Side-chain substitutions in a nanobody against a DUF3227 protein

The target is a DUF3227 domain-containing protein from Candidatus Bathyarchaeota archaeon: MVSIFVPNSTHSINDSTDILLEVFRWAFRRIVCSSLGESAGEAVIFFIKETLRRDPIEVLWENPRAVYDEMVRLFGEGTKILISILILNINREYGLSMDPEYFLELMCNGGQSAINEIRSFIESVAKARGGR

The starting binder is a nanobody (VHH): QVQLVESGGGLVQAGGSLRLSCAASGRTSSILLVGWFRQAPGKERESVAAIALLVGVTHYADSVKGRFTISRDNSKNTVYLQMNSLKPEDTAVYYCAALAIDDDYYYTVKDYWGQGTQVTVSS

The site is mostly helical and largely hydrophobic. The binder's CDR2 loop lies against target F46, F47, L74 and F75, while CDR3 meets target L36, G78, I81, S84 and I85. CDR1 and the framework add further contacts. Residues are numbered sequentially along each chain, without an antibody numbering scheme. Every structure and every judgment of binding here comes from computation, with no experimental measurement behind it.

Trial 1 makes the substitution T108S in CDR3, where threonine only grazes target I81 and I85. The variant ranks far better than the start and becomes the best design so far. Serine touches the same residues just as lightly, but binder L32 now meets target F75, and binder Y107 reaches target L88. Losing a methyl group may let the binder settle more closely against the helices.

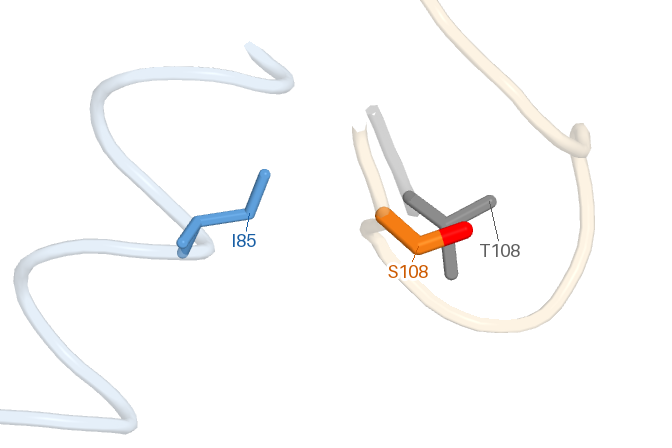
T108S beside target I85, with the old side chain in gray, the new one in orange and the target in blue. Here and below, any dashes link polar atoms that lie close in one sampled model; the text follows the consensus of the predictions, so the two can differ.

Trial 2 replaces that serine, at the fringe of target I81 and I85, through S108R. Predicted binding is far weaker, so serine stays. Arginine gains no contact for its extra length. Together with trial 1, this suggests that the position suits a small side chain, although a charge beside two isoleucines may also be costly.

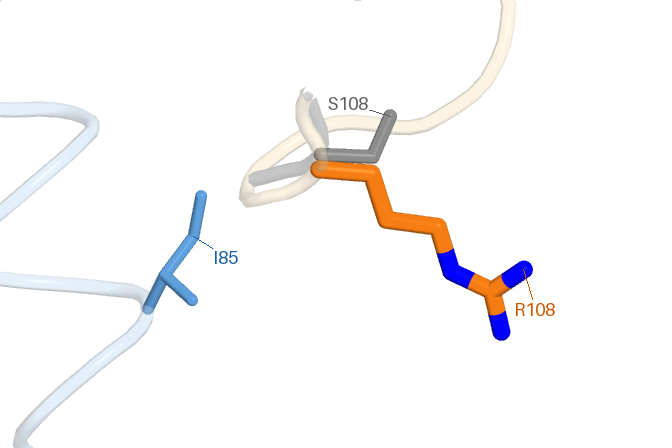
S108R next to target I85.

Trial 3 tests A52L in CDR2, where alanine rests on target F47. The predicted effect is negative, and alanine is retained. Leucine reaches target F47, L74 and F75, but binder L32 loses target F75, and binder L54 and V57 lose target L74. The larger side chain seems to make its contacts by displacing its neighbors.

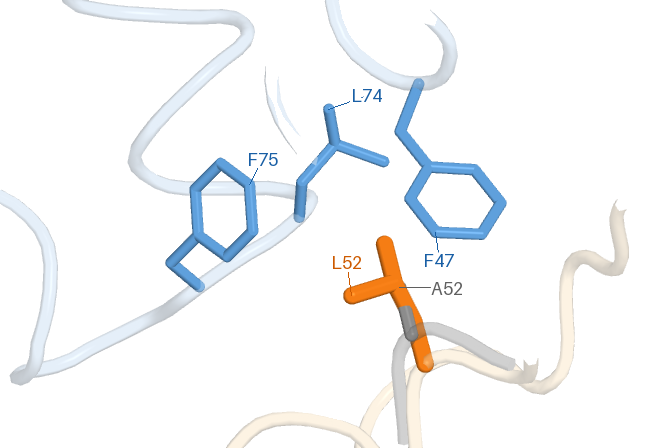
A52L among target F47, L74 and F75.

Trial 4, V57A, shortens a CDR2 valine that lies against target F47 and L74. The ranking is essentially unchanged, and the substitution is not carried forward. Alanine keeps target F47 and gives up L74, which suggests that the latter contact contributes little from this position.

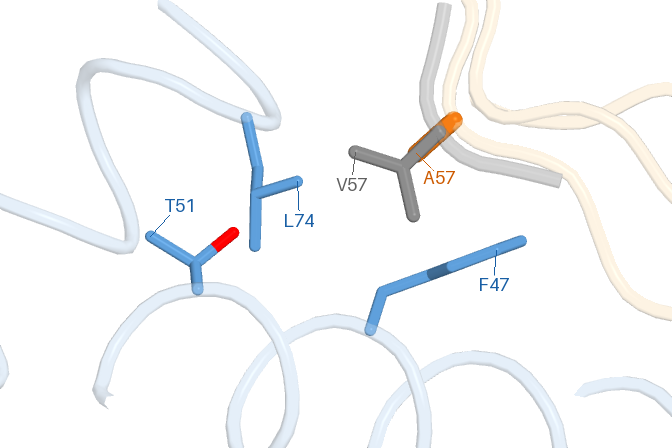
V57A with target F47, T51 and L74.

Trial 5 combines I51T, V57A and Y107F. Binder I51 skims target F47, V57 touches target F47 and L74, and Y107 in CDR3 lies on target S84 and L88. The combination ranks far worse and is discarded. The binder cannot be placed reliably, so its new contacts are unknown. Since V57A alone is neutral, suspicion falls on the polar threonine or the missing tyrosine hydroxyl, but the trial does not separate them.

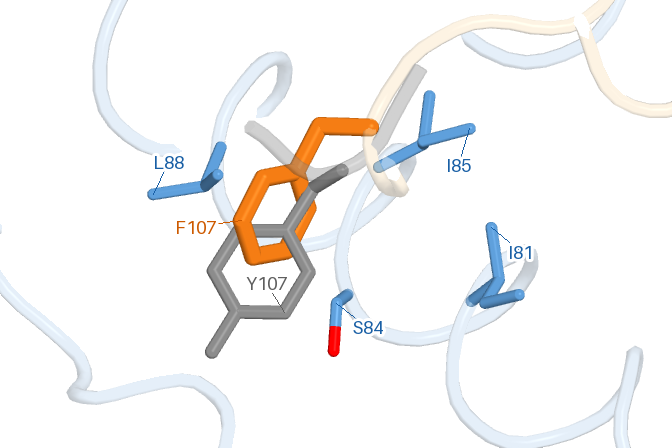
Y107F with target I81, S84, I85 and L88.

Trial 6 introduces V55Y at a CDR2 valine that contacts target R73 and L74. This is predicted to impair binding severely, and valine remains. No dependable model of the complex emerges. An aromatic ring may simply need more room than this part of the site offers.

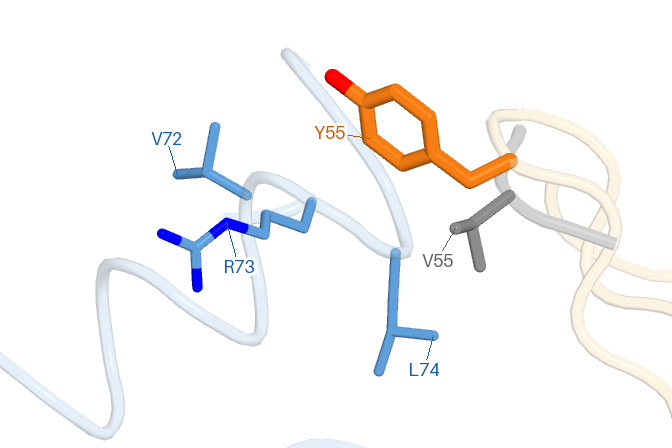
V55Y near target V72, R73 and L74.

Trial 7 makes L54P in CDR2, where leucine nestles against target L74 and F75. The predicted effect is strongly negative, so leucine is kept. The binder's placement becomes uncertain. Proline has less hydrophobic reach and restricts the backbone, and either property could disturb the loop.

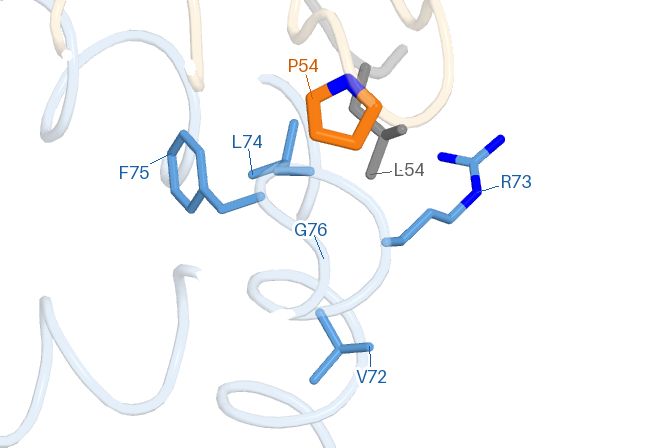
L54P beside the target stretch from V72 to G76.

Trial 8 joins L54I, V57K and Y107P. Binder L54 touches target L74 and F75, V57 touches target F47 and L74, and Y107 touches target S84 and L88. Predicted binding is much weaker, and none is adopted. There is no trustworthy pose to inspect. Altered branching, a charge near hydrophobic residues and the exchange of an aromatic ring for proline are all possible causes.

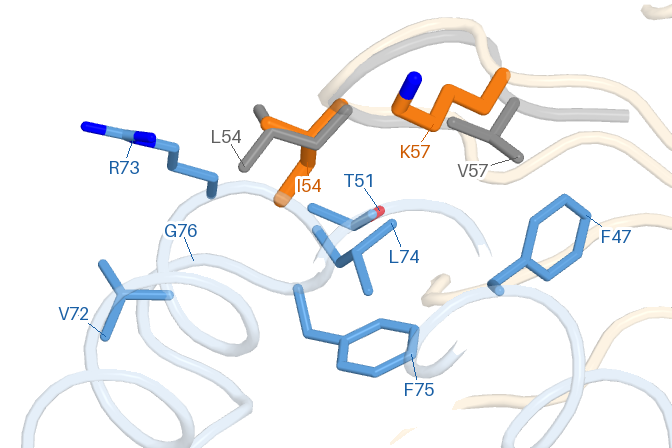
L54I and V57K with target residues including F47, L74 and F75.

Trial 9 tries T58L in CDR2, where threonine makes only glancing contact with target F46 and F47. It ranks far worse than the best design so far and is set aside. The complex has no well-defined arrangement, perhaps because leucine crowds the loop where it approaches the two rings.

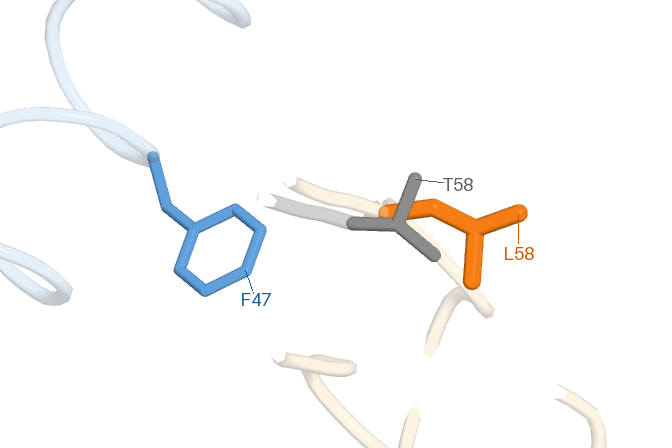
T58L next to target F47.

Trial 10 makes I51L, exchanging the CDR2 isoleucine that brushes target F47 for its isomer. The substitution is predicted to impair binding and is dropped. Leucine touches target F47 just as faintly, so the contacts do not explain the result. Isoleucine may help to support the shape of the loop.

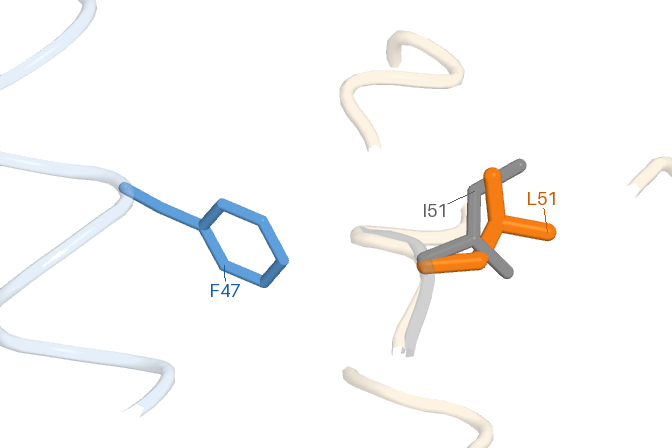
I51L next to target F47.

Trial 11 places three aromatic side chains in CDR2 through I51F, A52Y and H59W. Beforehand, binder I51 grazes target F47, A52 rests on it, and H59 contacts target F46 and F47. The variant ranks far worse and is not kept. The binder adopts a different pose, with Y52 on target D18 and E22, W59 on target H11 and I13, and F51 lacking any consistent partner. The combined bulk probably no longer fits around target F47.

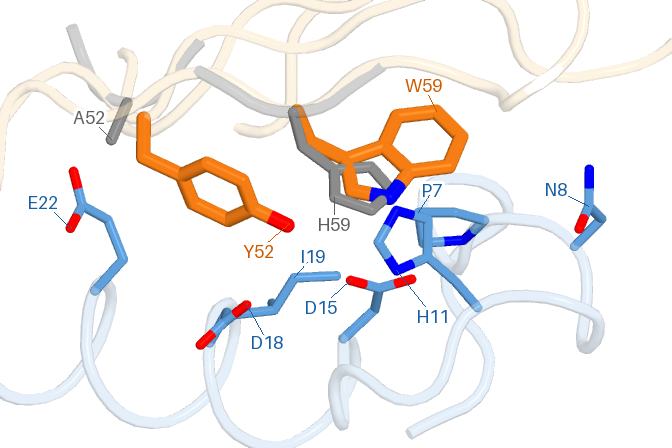
A52Y and H59W near target H11, D18 and E22, with the old binder laid onto the new pose.

Trial 12 tests I101Q in CDR3, where isoleucine sits against target G78 and I81. Predicted binding is far weaker, and isoleucine stays. The variant yields no reliable pose. Glycine in a helix leaves a shallow hollow that a nonpolar side chain can cover, and a polar amide is probably costly to bury there.

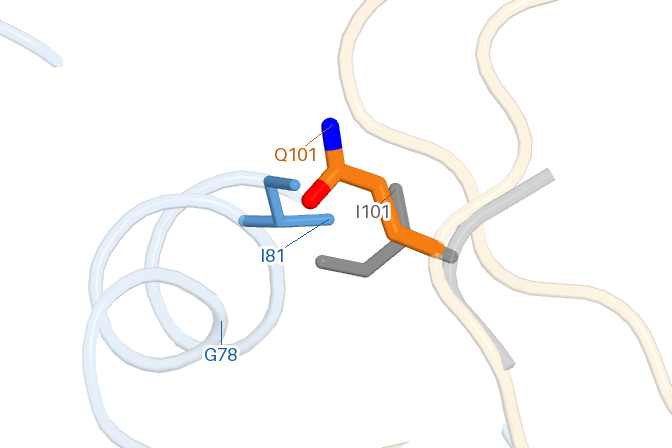
I101Q with target G78 and I81.

Trial 13 combines V57A, Y107N and K110Y. Binder V57 contacts target F47 and L74, Y107 contacts target S84 and L88, and K110 in CDR3 has no regular target partner. The predicted effect is strongly negative, leaving the best design so far unchanged. Binder A57 keeps only target F47, N107 merely skims target I81, I85 and L88, and Y110 remains unengaged, although V109 gains target L36. Loss of the ring at 107 is a plausible cause, but no trial isolates it.

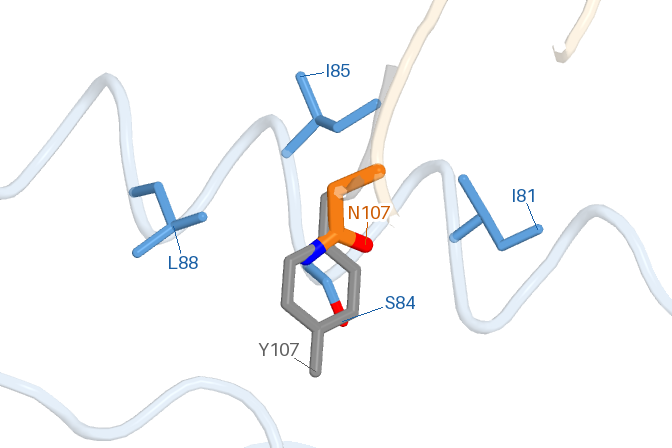
Y107N with target I81, S84, I85 and L88.

Trial 14 returns to the threonine at the edge of target F46 and F47 with T58A. The variant ranks better, and T58A joins T108S in the best design so far. Alanine touches both rings lightly, while binder H59 loses target F47, so added contact does not account for the gain. Read alongside T58L, the result suggests that less bulk here lets CDR2 sit more comfortably.

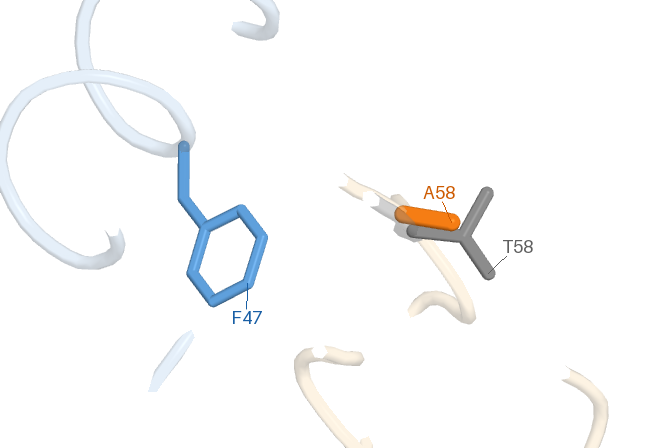
T58A next to target F47.

Trial 15 makes D102N, Y105V and Y106P, at CDR3 positions with no persistent target contact. Together they are predicted to improve binding, and all three are carried forward. The new residues do not engage the target either, so contacts offer no explanation. Removing a charge, trimming bulk or stiffening the loop might help, but no single substitution can be credited.

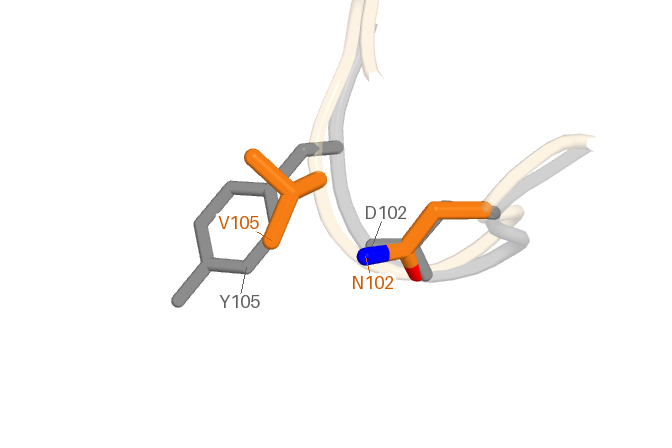
D102N and Y105V, with no target residue close enough to be drawn.

The best design overall carries T58A, D102N, Y105V, Y106P and T108S, ranks far better than the start, and has a confidently predicted interface: QVQLVESGGGLVQAGGSLRLSCAASGRTSSILLVGWFRQAPGKERESVAAIALLVGVAHYADSVKGRFTISRDNSKNTVYLQMNSLKPEDTAVYYCAALAINDDVPYSVKDYWGQGTQVTVSS

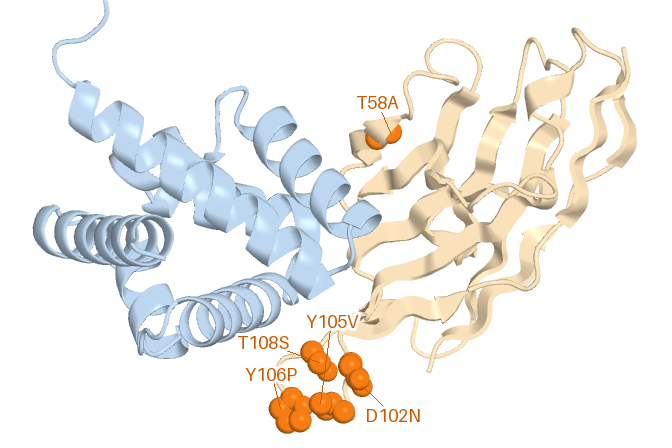
The whole final complex, with the target in pale blue, the binder in pale orange and the side chains that differ from the start as orange spheres.

The predictions favor a binder that covers these helices with closely fitted, mostly nonpolar side chains. In CDR2, that means a small A52 on target F47, leucine at 54 on target L74 and F75, a compact V55 on target R73, and H59 on target F46. Binder V57, finally against target F47 and E50, tolerates alanine when tested alone. In CDR3, they favor a hydrophobic I101 on target I81 and probably tyrosine at 107 on target S84 and L88. Untested positions complete the interface: binder L32 on target F75, L33 on target F47, F37 on target S39, and L99 and V109 on target L36.

At the margins, the predictions favor small residues at binder positions 58 and 108, isoleucine at 51, and N102, V105 and P106 as a set. They disfavor added bulk at 52, 55, 58 and 108, proline at 54, and a polar side chain such as glutamine at 101.